Client: A tryptophan on a helix marks the site that this antibody Fv faces on its target, an HxlR family transcriptional regulator from Streptomyces.

The target sequence is MTRRRQDSDVCGVTAAIAVVDGKWKTALLWLLESGPHRPAELRRRLPGLSEKVLTEALREMAADGLVHREVYDVLPPKTVYSLTAFGRELAEALAPLSDWGHRRLERLAEAARPAS

The starting Fv is VH: EVQLQESGPSLVKPSQTLSLTCSVTGDSYSRRFWSWIRKFPGNKLEYMGYIIYFGITEYHPSLKSRISITRDTSKNQHYLQLSSVTTEDTATYYCANNRIGYWGEGTLVTVSA VL: DIVLTQSPATLSVTPGDSVSLSCRASQSISDYLHWYQQKSHESPRLLIKYTNERMSGIPSRFSGSGSGTDFTLSINSVETEDFGMYFCQQAFQLLYTFGGGTKLEIK

Here is the predicted structure of the unmutated complex.
């Protein structure tokens, strides 16, 4: 299914960044890239992430078509989040940007280093 | 392209700690997952664990008491330490970045007296 | 743990033959199944991710299909460079597990 652009003048990079805006969405995207997770697993792996903030972030990511929520009919019921194919495409597209970001952090660290 | 290279001793005595280094080079690489995988004699692959960019680790339950995966992002390196080794730890050890599908060349580690 | 069972263990073919390699999971893993090739004296190479997404640079004679518990790697018109080991790997549940492999060898 093709996601339609909302505005013909919108820069694609701007549109992509909008869906990972916020403190936790890139971290959630990276964790879910490794496979499906229960909400408790996501919280355990991201200290400081409250249940309320996690629930809202996942809801927004689902609305943006990035994640899928599945409820397994077992006892007790098991809710699992996973990336959609579209979410996996985004994660892949962000990898070079992440690499660039790490190089920027290295440049900042080098510039702050005292001369020996 | 991204290249990964394992380094460390090829022979380790039982009860010692196995220590390996993975060095990552290349202009385009992902630092999202750093994994260690080993291949036993007989072609059995075991995913040992990983570390992600937040420093979060996850280890195979059978190794959890003996394994440590750490990293130094300033050197583009990550490290495996496996303590209290036995001859059953003899394997070829690979580092990998599973997201982009790159594996190192692997290094055979033999545990014997 | 999710157990992946690959069959056959060995597949002997002549270059030009078309083959199918099977991977069966002990529980549903949706489409979270990857295929690797490992030639003699080389490290594994990712061929196909998420059941059917061929990696860049992988020849079109390789294709993947399946879902849930039953997955297939197909090689149309095997070439001499294709001989080696093939592994499936599930990416549904951490930690990942691998199948036991299928050896593709010349008849």

Consultant: That is target W30, with residues numbered sequentially along each chain. Every structure here is computed rather than measured, as is each verdict on whether binding rises, falls or holds. The starting Fv is our first reference.

Client: What does heavy-chain R32G do?

Consultant: It gives a predicted gain and becomes the reference. The arginine in CDR-H1 lies against target W30, whereas glycine only grazes target E33. The pose shifts: heavy-chain Y53 leaves W30 and the salt bridge to target R44 goes, but heavy-chain F33 reaches E33 and heavy-chain Y50 hydrogen-bonds to target S34. Removing a long side chain may let the Fv settle better.

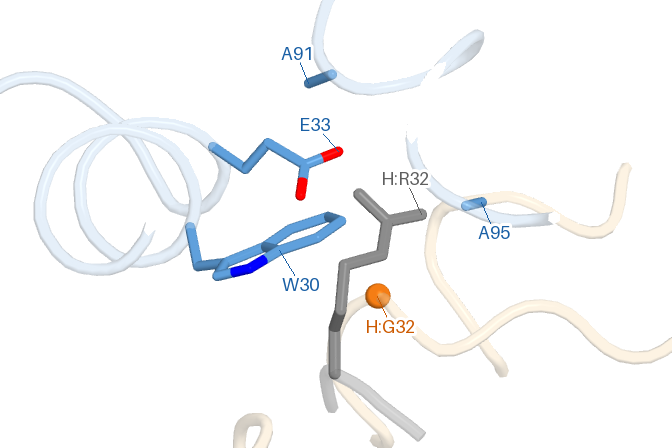
Heavy-chain R32G is shown with the old side chain in gray, the new in orange, and target W30, E33, A91 and A95 in blue. Each close-up shows one of several predicted models, with close polar atoms joined by dashes; the description keeps to bonds found in a majority of the models.

Client: And heavy-chain F33T+Y53F?

Consultant: This candidate is a poorer predicted binder. F53 in CDR-H2 meets target W30, but T33 gives up the phenylalanine's packing on target E33 and S34. Hydrogen bonds from heavy-chain Y50 and N98 to those residues also vanish, which may outweigh the new contact.

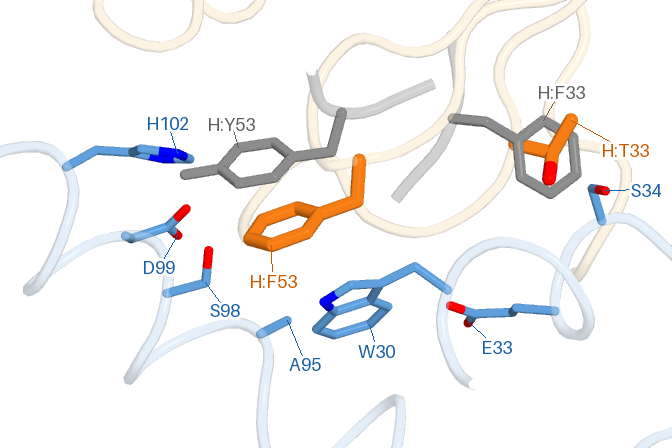
Heavy-chain F33T+Y53F is shown with target W30, E33, S34 and S98.

Client: What about heavy-chain Y29K+Y53I with light-chain Y32R+Y96T?

Consultant: The predicted loss is large. In the reference, heavy-chain Y29 rests on target D99, light-chain Y32 on target P36 and S82, and light-chain Y96 bonds to the backbone of target S34. The candidate has no reliable pose, so its contacts cannot identify a culprit.

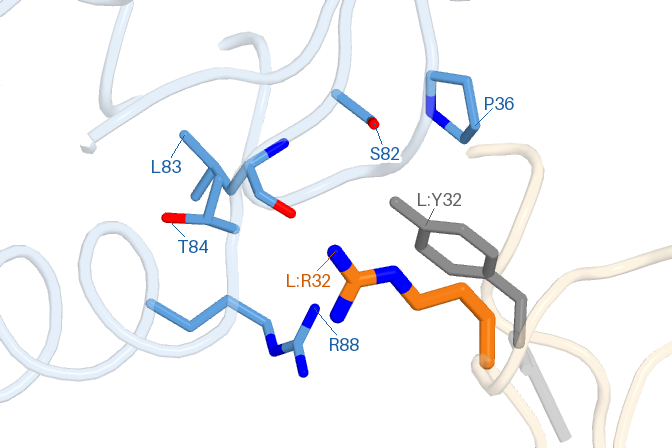
Light-chain Y32R is overlaid on the reference pose near target P36, S82 and R88.

Client: How does heavy-chain S30T with light-chain A91S fare?

Consultant: The pair is predicted to be helpful and is carried forward. Both positions only brush the target, before and after. Light-chain D31 gains a salt bridge to target R88, while light-chain F92 leaves target Y72. The effect may be indirect, and neither change can be credited alone.

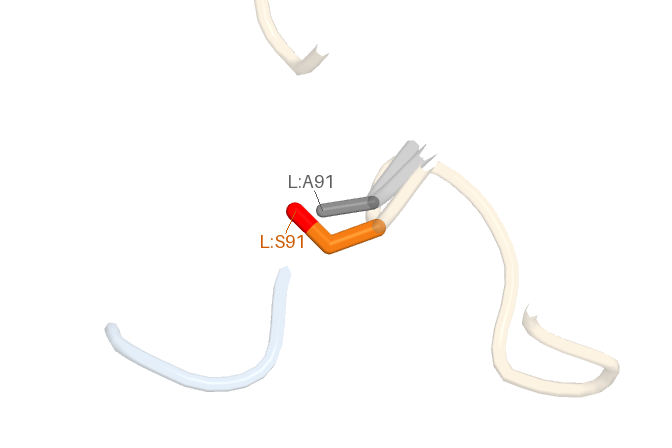
Light-chain A91S is shown with no target residue close enough to draw.

Client: And heavy-chain Y29H+R31Y+Y50I with light-chain Y96T?

Consultant: By the model, it is less likely to bind. The pose moves, and heavy-chain Y31 reaches target W30 and A95, but the hydrogen bonds from positions 29 and 31 to target D99 and H102 disappear. Neither heavy-chain I50 nor light-chain T96 keeps its tyrosine's hold on target S34, plausibly because both are too short.

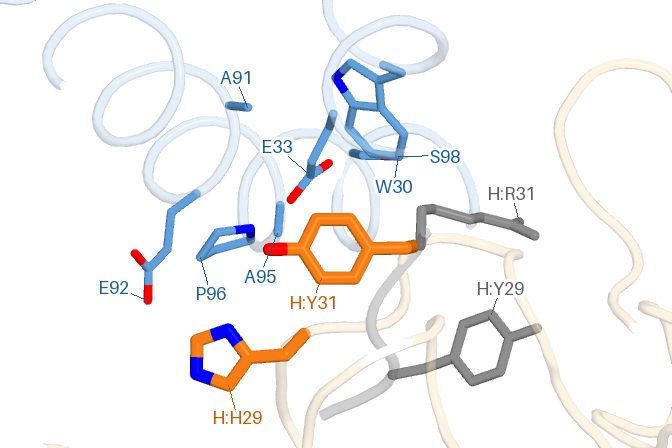
Heavy-chain Y29H+R31Y is shown near target W30, A95 and S98.

Client: What happens with light-chain F92M?

Consultant: It is predicted to be harmless, and the reference stays. Methionine in CDR-L3 covers target P36 as phenylalanine does, so a ring seems unnecessary there.

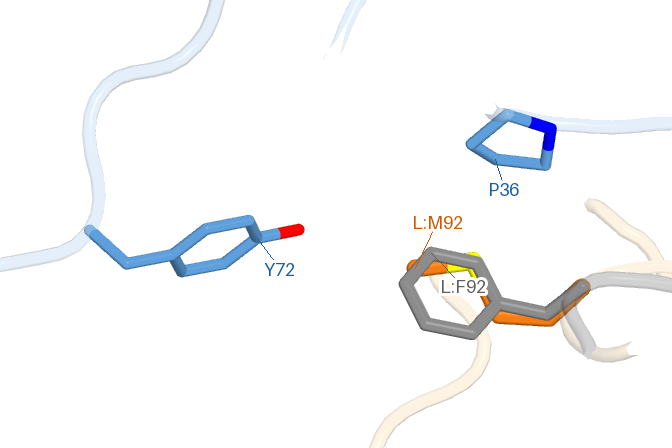
Light-chain F92M is shown beside target P36 and Y72.

Client: And heavy-chain R31K?

Consultant: Predicted binding is about the same. Lysine trades arginine's hydrogen bond to target H102 for packing on target W30 and S98. Heavy-chain Y29 reaches H102, but heavy-chain D27 approaches the like-charged target D99, so the effects may cancel.

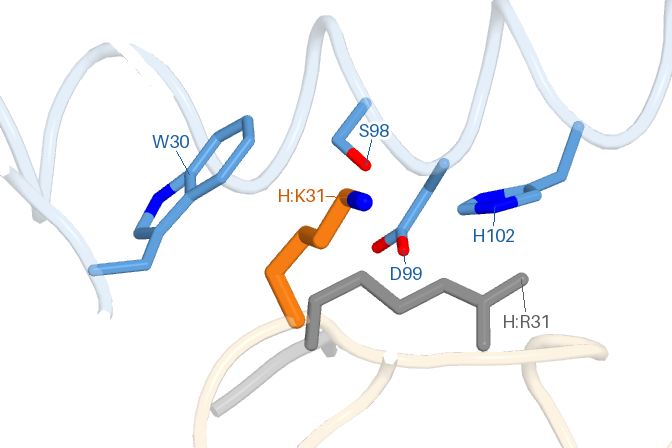
Heavy-chain R31K is shown with target W30, S98, D99 and H102.

Client: What about light-chain F92W?

Consultant: There is no predicted gain or loss. The larger ring sits on target P36 just as phenylalanine does and finds no new partner.

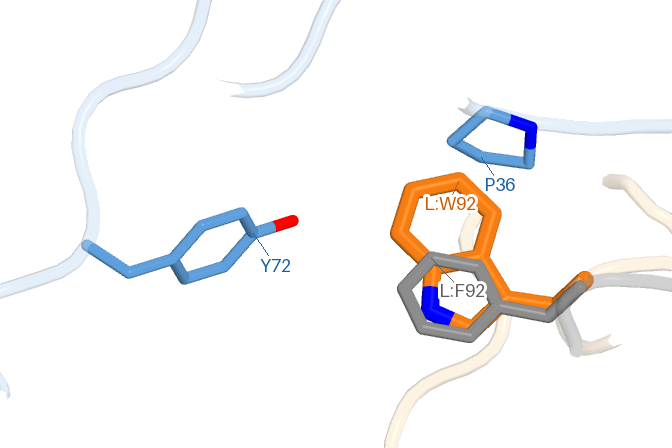
Light-chain F92W is shown beside target P36 and Y72.

Client: And light-chain F92G?

Consultant: That too is predicted to be harmless. Glycine gives up nearly all the packing on target P36, suggesting that this side chain contributes little.

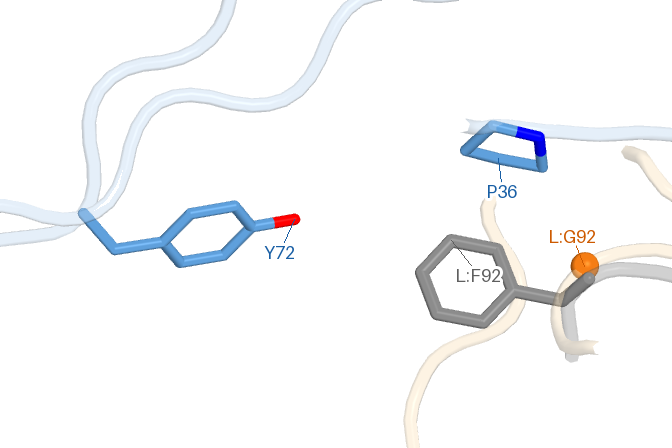
Light-chain F92G is shown near target P36 and Y72.

Client: How does light-chain D31E do?

Consultant: It leaves predicted binding level. The longer acid in CDR-L1 loses the salt bridge to target R88, while heavy-chain I56 gains target L31. That bridge appears dispensable.

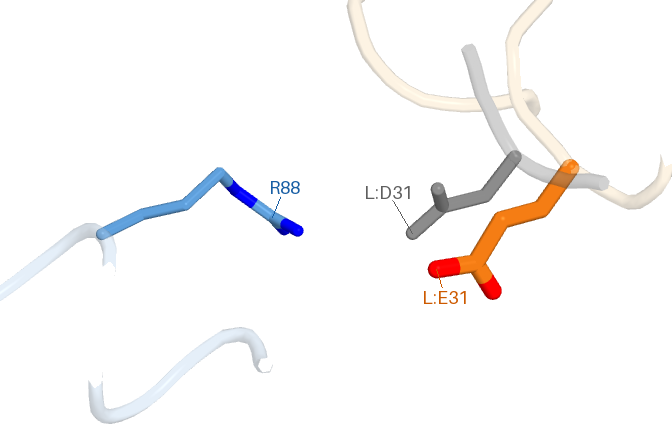
Light-chain D31E is shown near target R88.

Client: And heavy-chain R31S?

Consultant: This is a better predicted binder and the new reference. Serine drops arginine's hydrogen bond to target H102 and nestles against target W30. Lysine also reaches W30 without benefit, so that contact alone is no explanation; a small, uncharged side chain may simply fit better.

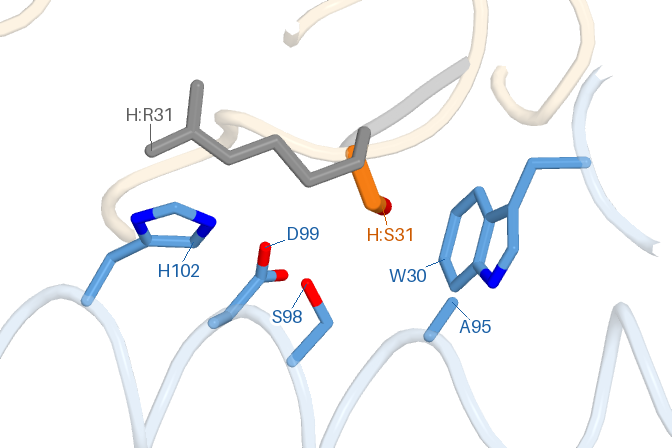
Heavy-chain R31S is shown with target W30, S98 and H102.

Client: What comes of light-chain Y32R+Y50R?

Consultant: It is predicted to be very harmful. The tyrosines lie against target P36 and R88 respectively, and with arginines no dependable pose emerges. Added positive charge near R88 could be repulsive, though that is only an inference.

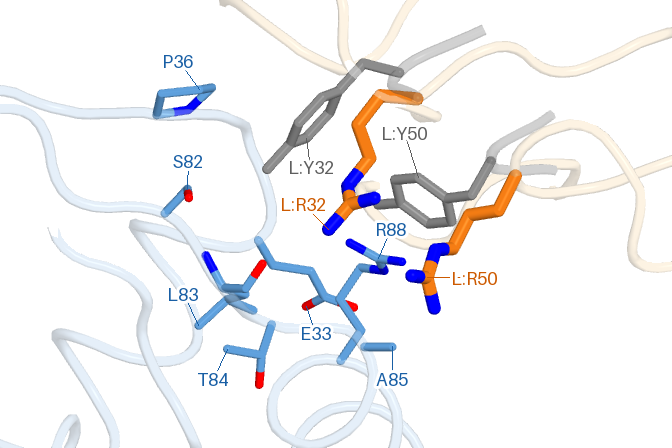
Light-chain Y32R+Y50R is overlaid on the reference pose near target P36 and R88.

Client: And heavy-chain G32E with light-chain Y50S?

Consultant: The result is a large predicted loss. Where glycine skims target W30, glutamate hydrogen-bonds to target S98 and H102, but heavy-chain S31 loses W30. Light-chain S50 no longer reaches target R88, and light-chain K49 loses its salt bridge to target E92. Crowding in CDR-H1, the missing ring in CDR-L2, or both could be responsible.

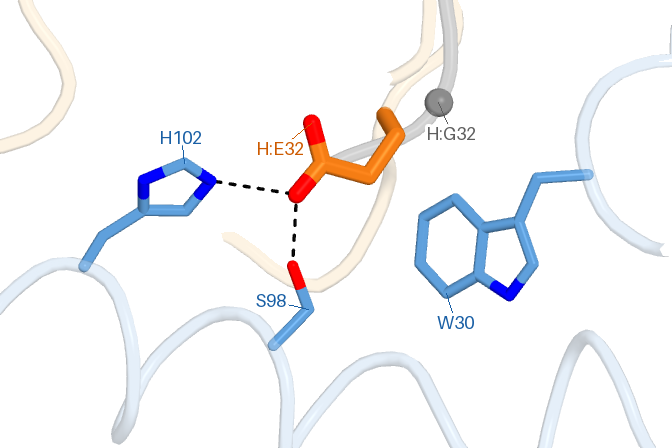
Heavy-chain G32E is shown with target W30, S98 and H102.

Client: What about heavy-chain F33V+Y53S with light-chain Y32H+F92Y?

Consultant: This candidate is more likely to bind, by the model, and becomes the reference. Smaller side chains keep the old contacts: heavy-chain V33 on target S34, heavy-chain S53 on target W30, and light-chain H32 on target P36. Light-chain Y92 keeps P36 and adds a hydrogen bond to target Y72. The heavy chain gains contacts with target R45, A95 and E106, while light-chain D31 and K49 lose their salt bridges. A closer fit is plausible, but no change is isolated.

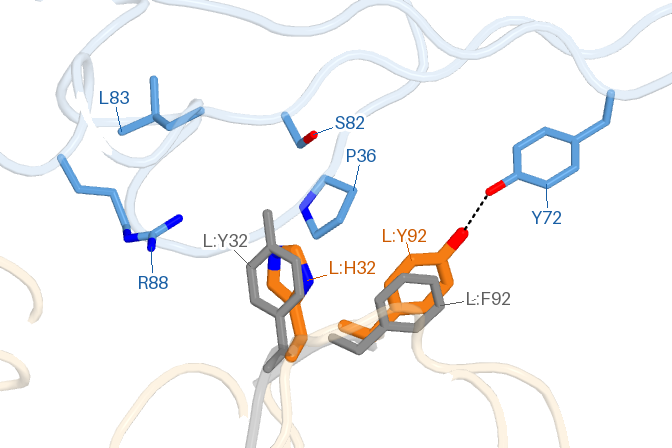
Light-chain Y32H+F92Y is shown with target P36, Y72 and R88.

Client: And heavy-chain T30V+F54I?

Consultant: The pair is predicted to be neutral and is not kept. Isoleucine covers target A27 and W30 as phenylalanine does. Valine lacks threonine's hydroxyl and loses the hydrogen bonds to target S98 and D99; new packing nearby, including heavy-chain I52 on W30, may compensate.

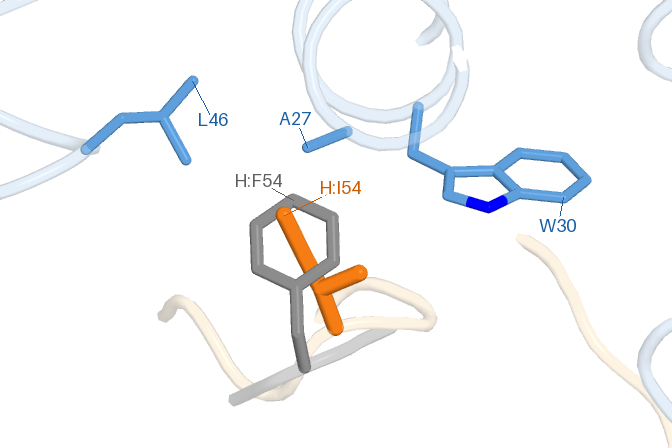
Heavy-chain F54I is shown with target A27, W30 and L46.

Client: Which design comes out best?

Consultant: The one carrying heavy-chain S30T+R31S+R32G+F33V+Y53S and light-chain Y32H+A91S+F92Y. It is a far better predicted binder than the start, with a confidently modelled interface.

Its sequence is VH: EVQLQESGPSLVKPSQTLSLTCSVTGDSYTSGVWSWIRKFPGNKLEYMGYIISFGITEYHPSLKSRISITRDTSKNQHYLQLSSVTTEDTATYYCANNRIGYWGEGTLVTVSA VL: DIVLTQSPATLSVTPGDSVSLSCRASQSISDHLHWYQQKSHESPRLLIKYTNERMSGIPSRFSGSGSGTDFTLSINSVETEDFGMYFCQQSYQLLYTFGGGTKLEIK

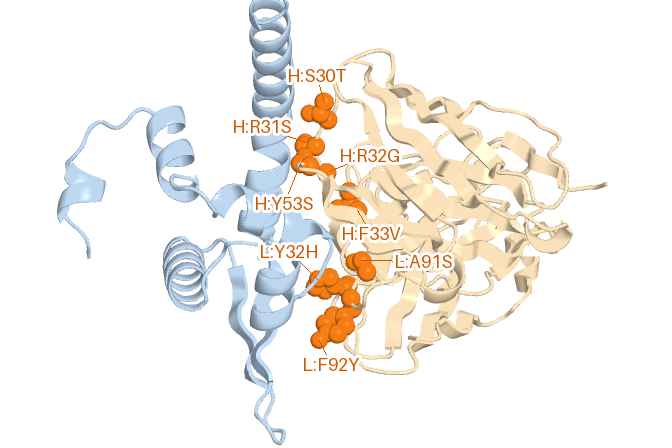
The final complex shows the target in pale blue, the binder in pale orange, and side chains that differ from the start as orange spheres.

Client: So what does this target want from a binder?

Consultant: Around target W30, the predictions favor small, uncharged residues at heavy-chain 31 and 32, with a hydrophobic neighbor at 54. The best design holds target S34 with tyrosines at heavy-chain 50 and light-chain 96, and pairs heavy-chain R99 and E58 with the opposite charges of target E33 and R45. Light-chain 32 offers a ring to target P36, and light-chain Y50 offers one to target R88. Light-chain 92 is permissive, though tyrosine there can bond to target Y72.

The predictions argue against long, charged side chains at heavy-chain 32. They also disfavor arginine at light-chain 32 and replacing the tyrosines that meet target S34 and R88, although that evidence comes only from combined changes.